Interface mutations in a minibinder against UPF0235 protein HYPDE_39368

The target, UPF0235 protein HYPDE_39368 from Pseudomonadota, is modelled with this sequence: MSDVRDGAFPERKPWRHGAACVIAHFRLTPKSSKDAVEGVTSTSDGPAFQARVRAVPEHGAANEALEELVARWLNLPKRSVSLASGGKSRLKALRIAGEPEALDRLLQMKINEFQR

The starting binder, 70 residues long, is: SPEEKKEILKELRKIRKNLHDMFSIVSDRIDELEESGGGYEEIIAALEEIEESLVELLDAVYDAIKEVEQ

Structure prediction before any mutation:
Amino acid sequence: MSDVRDGAFPERKPWRHGAACVIAHFRLTPKSSKDAVEGVTSTSDGPAFQARVRAVPEHGAANEALEELVARWLNLPKRSVSLASGGKSRLKALRIAGEPEALDRLLQMKINEFQR
Amino acid sequence: SPEEKKEILKELRKIRKNLHDMFSIVSDRIDELEESGGGYEEIIAALEEIEESLVELLDAVYDAIKEVEQ
Repeated sequence: MSDVRDGAFPERKPWRHGAACVIAHFRLTPKSSKDAVEGVTSTSDGPAFQARVRAVPEHGAANEALEELVARWLNLPKRSVSLASGGKSRLKALRIAGEPEALDRLLQMKINEFQR
Repeated sequence: SPEEKKEILKELRKIRKNLHDMFSIVSDRIDELEESGGGYEEIIAALEEIEESLVELLDAVYDAIKEVEQ
């Protein structure tokens, strides 16, 4: 039975659990000078990881580059990362396959690395 | 004709280049506004709509080039 007497809302993270995955949110800048995940930023849909790719925004090339970047960033197989939504917009949702609790720890470690 | 296809491809490639240039202008301005702090949310949203439309046009031009090339 839940109790909301002293409810503080936890700060939202740029990901949520799914079935055998997490859904992680990115704000992508394509046609950039580098491929990098650079931190967390606020967006109209909540927090998202800030990412840049060199790939041009044409024929899904930037989306594919983001998937590859995120797989490398997390040291996961490329097939574990796929676009869930956000096709032509900067705001992307990526599905990252894996055990959700392990992915939580991995993504939190990456956030901590931005703040060192 | 083969000659007409070559002319169409040249035109489409020029359009694609111009769209990439326009994308860069819009994309750079969005980044600048975000870095300057708050107060530009409505302008950024409008620029993001333009940026998204440019991506749609780039996909259409890519498809047109592939259709002409067969």

The site consists mainly of target loops, spanning Pro30 and Lys31, Val56 to His59, and Lys88 to Arg90, together with Arg27 on a strand. It is largely basic, although Glu58 is acidic and the prolines and valine offer nonpolar surface. The binder meets it with two helices, the first contributing residues from Arg16 to Glu34 and the second from Glu48 to Tyr62.

None of these binders has been made or assayed, so all structures and binding effects are predictions. Every mutation is in the binder, and each variant is built on and compared with the baseline, the best design up to that point.

1. D59Y and Y62L alter the second helix. Binder Asp59 forms a salt bridge with target Lys88 and a hydrogen bond to the backbone of target His59, while binder Tyr62 rests against target Glu58 and His59. The predicted effect is negative. The variant has no reliable placement on the target. Losing the carboxylate's interactions is a plausible cause, but the two mutations cannot be separated.

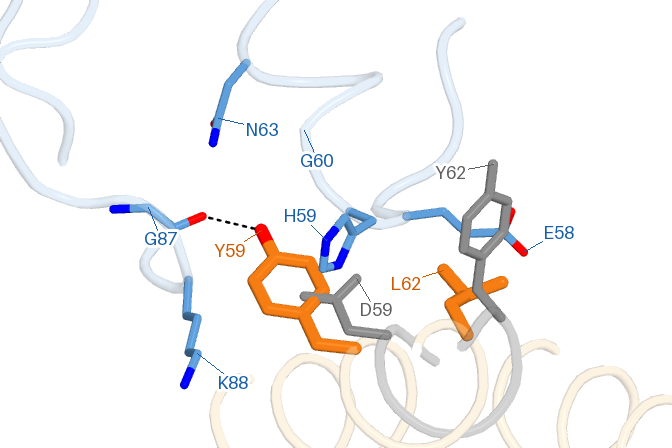
D59Y and Y62L near target Glu58, His59 and Lys88, with old side chains in gray, new ones in orange and target residues in blue. Each close-up shows one of several predicted models, with close polar atoms joined by dashes; the description keeps to bonds found in a majority of the models.

2. F23I replaces a ring on the first helix that lies against target Pro30, Lys31 and Pro57. By the model, this variant is less likely to bind, and its position on the target is uncertain. Prolines pack well against aromatic faces, which the smaller, branched isoleucine probably cannot imitate.

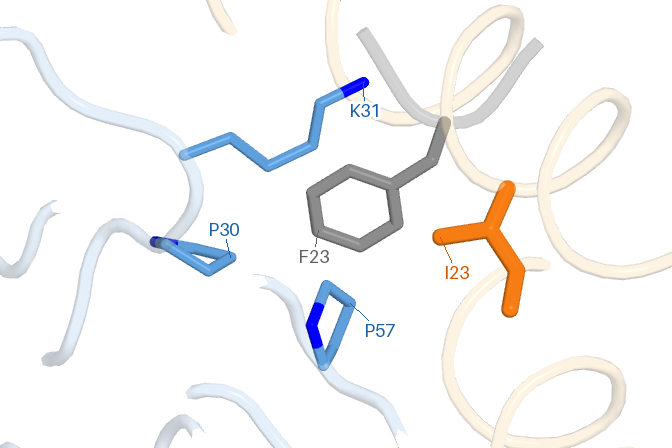
F23I with target Pro30, Lys31 and Pro57.

3. E51L and E52D change neighboring glutamates. Binder Glu51 packs and forms a salt bridge with target Arg90, and binder Glu52 touches target Ser89. The predicted effect is strongly negative, and no dependable complex emerges. Leucine cannot pair with arginine's charge, and aspartate is shorter and less favorable in a helix than glutamate, so either could contribute.

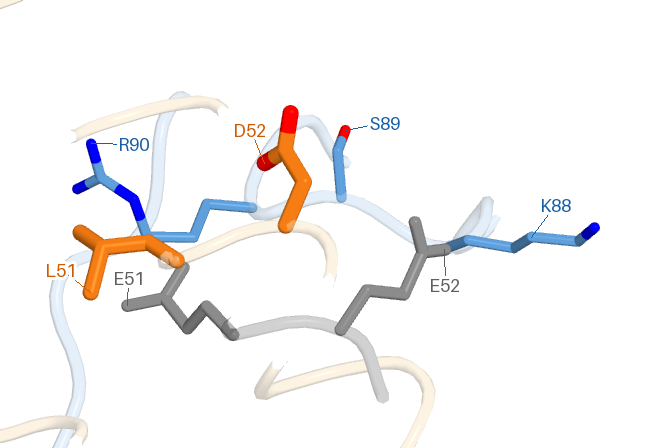
E51L and E52D beside target Lys88, Ser89 and Arg90.

4. D31K reverses the charge of a binder aspartate that forms a salt bridge with target Arg90. The predicted effect is neutral, and the baseline stays. The lysine finds no lasting partner, and binder Ser27 loses its hydrogen bond to the backbone of target Arg90. These interactions appear dispensable here, perhaps because binder Glu51 also pairs with that arginine.

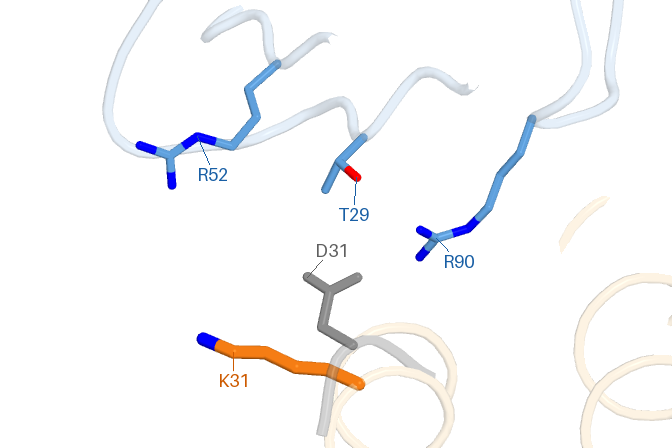
D31K with target Thr29, Arg52 and Arg90.

5. E52Y puts an aromatic ring in place of the glutamate that contacts target Ser89. Binding becomes less likely, by the model. The variant is not docked with any confidence, so contacts offer no explanation, though tyrosine may be too bulky beside this loop.

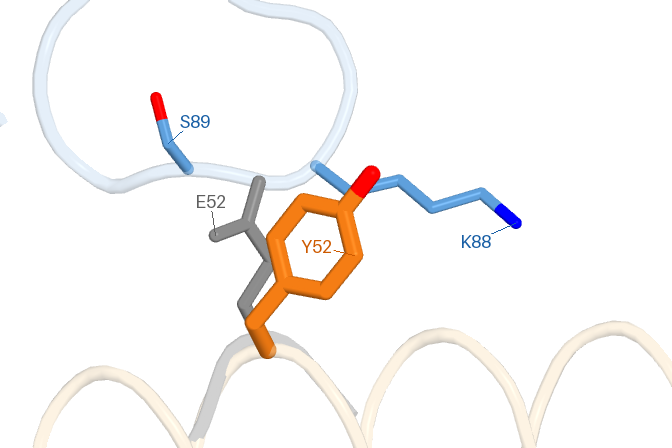
E52Y next to target Lys88 and Ser89.

6. E56Y and D59F exchange two acids for aromatic residues. Binder Glu56 leans on target Lys88, while binder Asp59 pairs with that lysine and hydrogen-bonds to the target's His59 backbone. The model rates the variant much less likely to bind and gives it no trustworthy orientation. Removing both negative charges near the lysine is a likely reason. Both variants that replace Asp59 fare worse, although neither changes it alone.

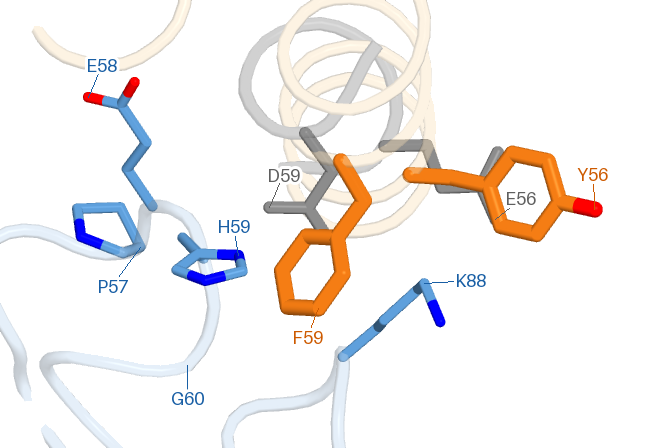
E56Y and D59F among target Pro57, Glu58, His59 and Lys88.

7. E52I substitutes a branched hydrocarbon side chain for the glutamate against target Ser89. By the model, the variant is about as likely to bind as the baseline, which is retained. Ile52 reaches both Lys88 and Ser89 of the target, while binder Tyr62 loses touch with target Glu58. Position 52 seems not to need a charge, and it accepts isoleucine more readily than tyrosine.

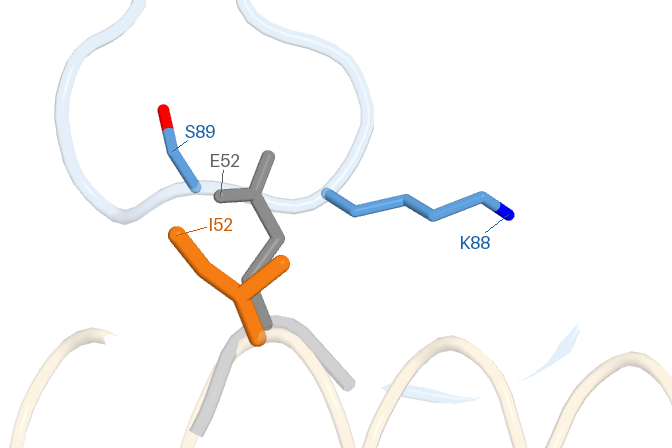
E52I beside target Lys88 and Ser89.

8. H20L replaces a histidine that packs against target Lys31, Val56 and Glu58 and hydrogen-bonds to Glu58 and, through backbone, to Lys31. The predicted effect is strongly positive, and this variant becomes the baseline. Leu20 keeps the packing with target Lys31 and Val56 and makes neither hydrogen bond. The valine and the hydrocarbon stem of the lysine probably suit a nonpolar neighbor better than a polar ring that must shed water. Leucine also favors a helix.

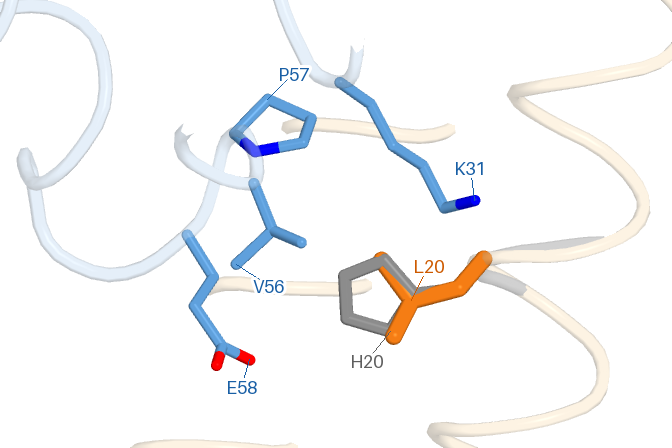
H20L with target Lys31, Val56, Pro57 and Glu58.

9. E52V and I65R both lie on the second helix, where Glu52 touches target Ser89 and Ile65 has no consistent contact with the target. The model finds this variant more likely to bind, so both mutations are carried forward. Val52 packs against target Lys88 and Ser89, and Arg65 grazes target Glu58. Added packing or charge attraction could account for the gain. The neutral result with the similar Ile52 hints at a role for Arg65, without isolating it.

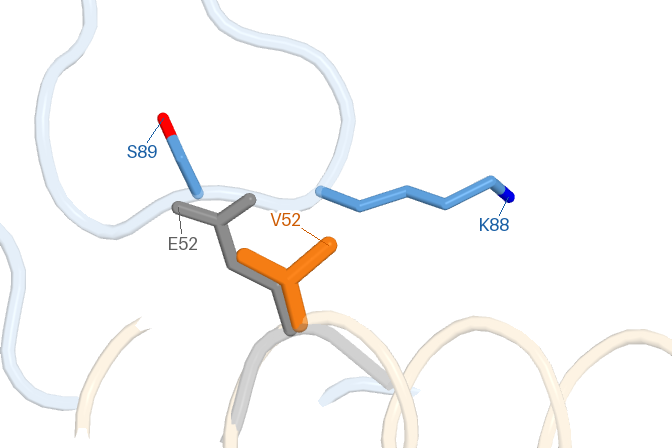
E52V alongside target Lys88 and Ser89.

10. F23L and S24G affect the ring that covers target Pro30, Lys31 and Pro57 and the serine that hydrogen-bonds to target Lys31. A large negative effect is predicted. Leu23 retains only target Pro57, and Gly24 makes no stable contact. Other contacts shift, and binder Arg16 no longer packs on target Glu58. As with F23I, the missing ring may matter, but glycine also removes a hydrogen bond and tends to loosen helices.

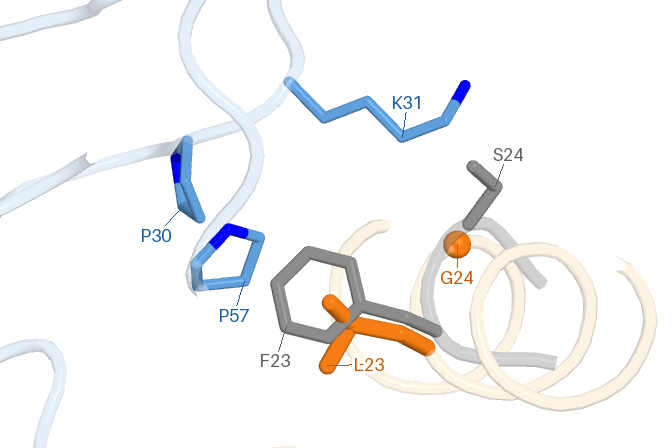
F23L and S24G near target Pro30, Lys31 and Pro57.

11. L20H and R65I restore two starting residues, replacing the leucine against target Lys31 and Val56 and the arginine that brushes target Glu58. The result is much less likely to bind, by the model. His20 keeps that packing and regains its hydrogen bond to target Glu58, but Ile65 and Tyr62 of the binder both lose contact with this glutamate. The outcome fits the preference for leucine in variant 8, although losing Arg65 may add to the cost.

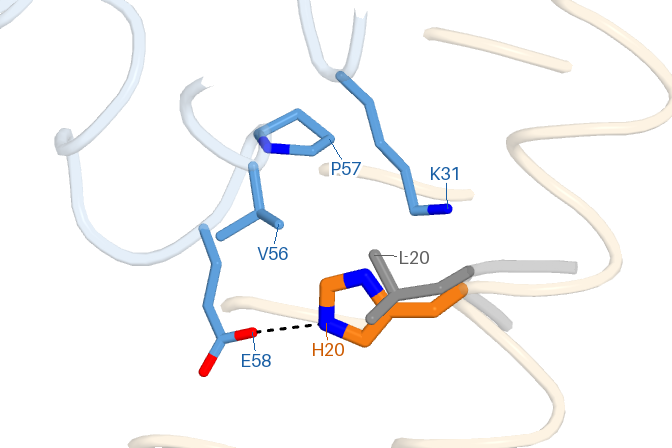
L20H with target Lys31, Val56, Pro57 and Glu58.

12. E48D shortens the binder acid that forms a salt bridge with target Arg27. The predicted effect is negligible, and Glu48 stays. Asp48 makes no persistent contact with the target, which suggests that this bridge contributes little, possibly because binder Glu34 also pairs with the arginine.

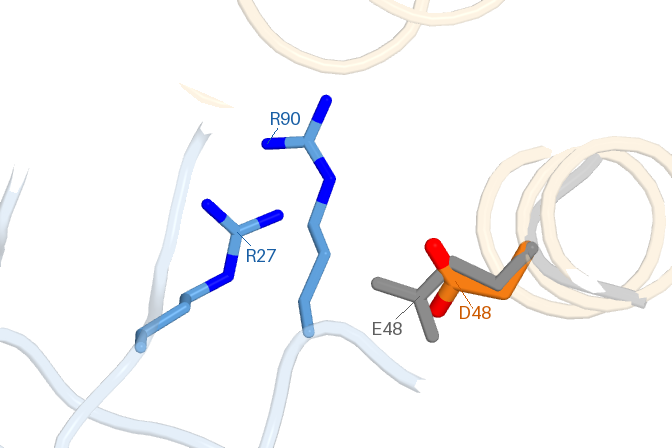
E48D near target Arg27 and Arg90.

13. E48H replaces the same partner of target Arg27 with histidine. For this variant the model predicts a negative effect. His48 makes only glancing contact with target Arg27 and Arg90. Since aspartate gives up the bridge without penalty, the likelier cause is the loss of negative charge, or the presence of a ring, near these arginines.

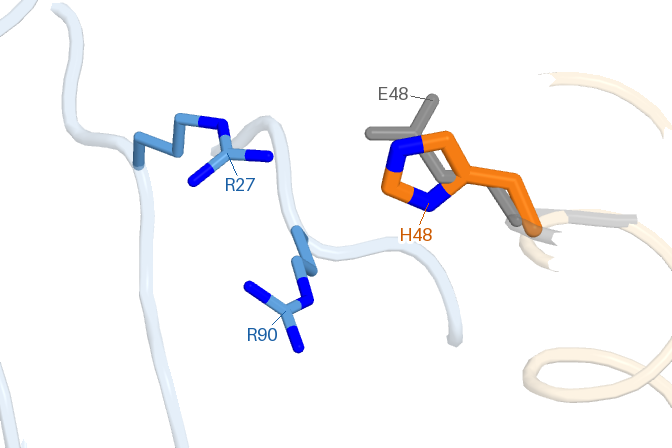
E48H near target Arg27 and Arg90.

14. L20K and E48D change the leucine packed on target Lys31 and Val56 and the glutamate paired with target Arg27. By the model, binding is far less likely, and the binder has no well-defined position. E48D is neutral alone, which points to Lys20. It probably puts an unwelcome positive charge on a nonpolar patch next to the target's own lysine.

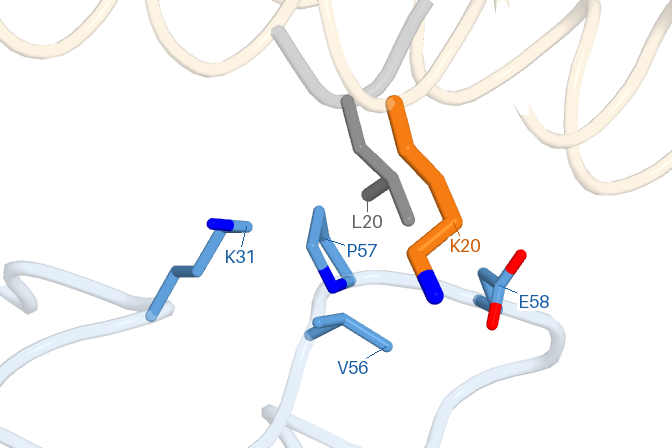
L20K with target Lys31, Val56, Pro57 and Glu58.

15. E34L and Y62L introduce leucines for the glutamate bridged to target Arg27 and the tyrosine resting on target Glu58 and His59. The predicted effect is large and negative. Both leucines touch the same target residues as their predecessors, and binder Asp59 and Asp63 add contacts with target His59. However, target Arg27 loses its salt bridges to binder positions 34 and 48, and binder Arg16 stops packing on target Glu58. The uncompensated arginine, the missing aromatic ring or both may be responsible.

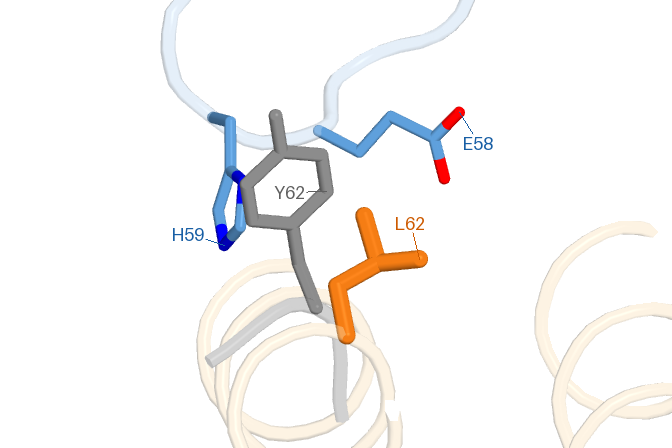
Y62L against target Glu58 and His59.

16. S27M and I30V modify two binder residues facing target Arg90, which Ser27 holds through hydrogen bonds and Ile30 through packing. The predicted effect is positive, and both mutations join the baseline. Met27 spreads across target Thr29, Pro30 and Arg90, while Val30 only skims target Arg27 and Arg90. Among other shifts, binder Asp31 gains a salt bridge to target Arg27 as binder Glu48 loses one. The flexible methionine plausibly covers surface that serine cannot reach, and valine may make room for it, but neither is tested alone.

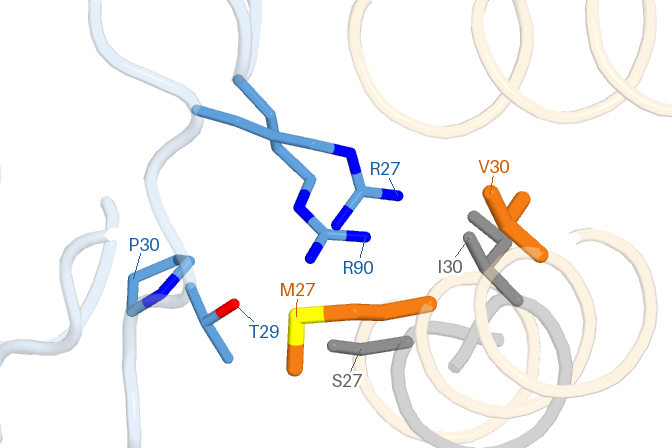
S27M and I30V with target Arg27, Thr29, Pro30 and Arg90.

17. M27K and V52L replace the methionine lying on target Thr29, Pro30 and Arg90 and the valine against target Lys88 and Ser89. This combination is less likely to bind, by the model. Lys27 contacts target Thr29 and Lys31, hydrogen-bonding to the latter's backbone, but leaves Pro30 and Arg90. Leu52 keeps only target Lys88, which binder Glu56 no longer touches. Poorer packing at either position, or extra positive charge at a basic site, could explain the decline.

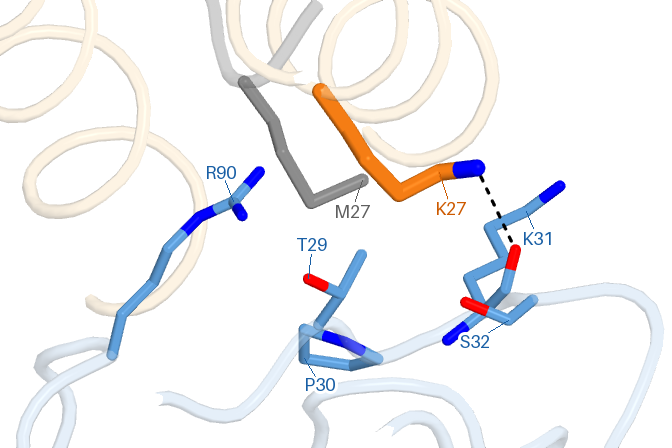
M27K among target Thr29, Pro30, Lys31 and Arg90.

18. R16E and Y62K alter the arginine that packs and forms a salt bridge with target Glu58, and the tyrosine against target Glu58 and His59. The model makes this variant much less likely to bind. Glu16 sits close to the like charge of target Glu58, and Lys62 touches only target His59. Binder Arg65 also loses the salt bridge it has by now formed with Glu58. Repulsion is a likely cause, though the loss of the tyrosine may share in it.

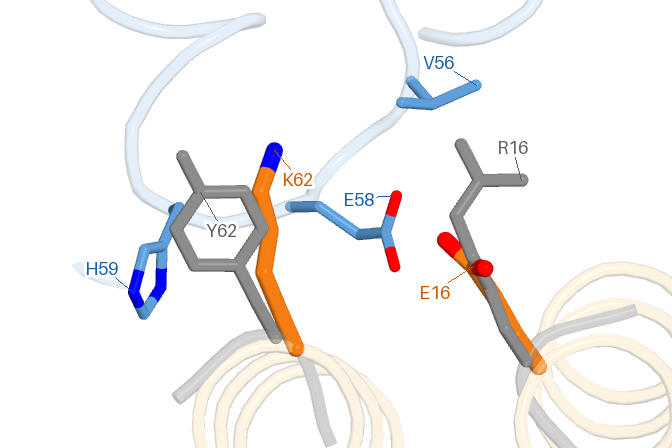
R16E and Y62K near target Val56, Glu58 and His59.

The best design is variant 16, which carries H20L, S27M, I30V, E52V and I65R. By the model it is far more likely to bind than the starting binder, and its interface is predicted with confidence. Its sequence is: SPEEKKEILKELRKIRKNLLDMFSIVMDRVDELEESGGGYEEIIAALEEIEVSLVELLDAVYDARKEVEQ

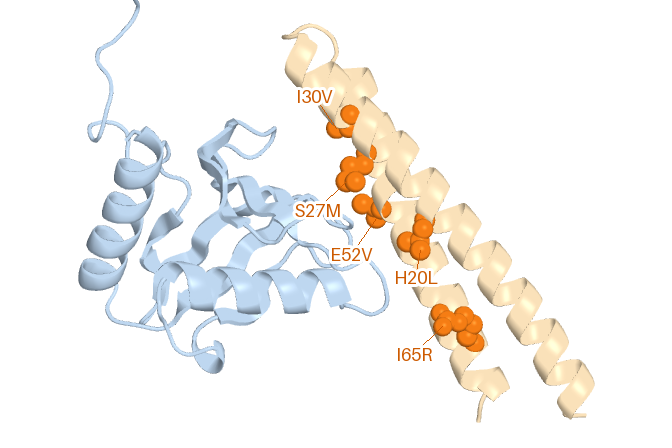
The whole final complex, with the target in pale blue, the binder in pale orange and side chains that differ from the start as orange spheres.

The predictions favor a binder with a nonpolar center on its first helix. Leu20 against target Val56 and aromatic Phe23 across target Pro30 and Pro57 have the clearest support. Met27 over target Thr29, Pro30 and Arg90 is favored in combination with Val30. On the second helix, binder Val52 and Val55 pack against the loop around target Lys88, and Tyr62 covers target Glu58 and His59.

Around this center, the predictions favor complementary charges, mostly on evidence from paired mutations. Binder Arg16 and Arg65 meet target Glu58, while binder Glu34, Glu51 and Asp59 meet target Arg27, Arg90 and Lys88, respectively. Binder position 31 tolerates a charge reversal in the starting design, and position 48 accepts either acid. The choices to avoid are histidine or lysine at binder position 20, an aliphatic replacement for Phe23, tyrosine at 52 and histidine at 48. Less certainly, the predictions also disfavor an acid at 16, lysine at 27, replacing Tyr62, and trading the acids that face the target's basic residues for hydrophobic side chains.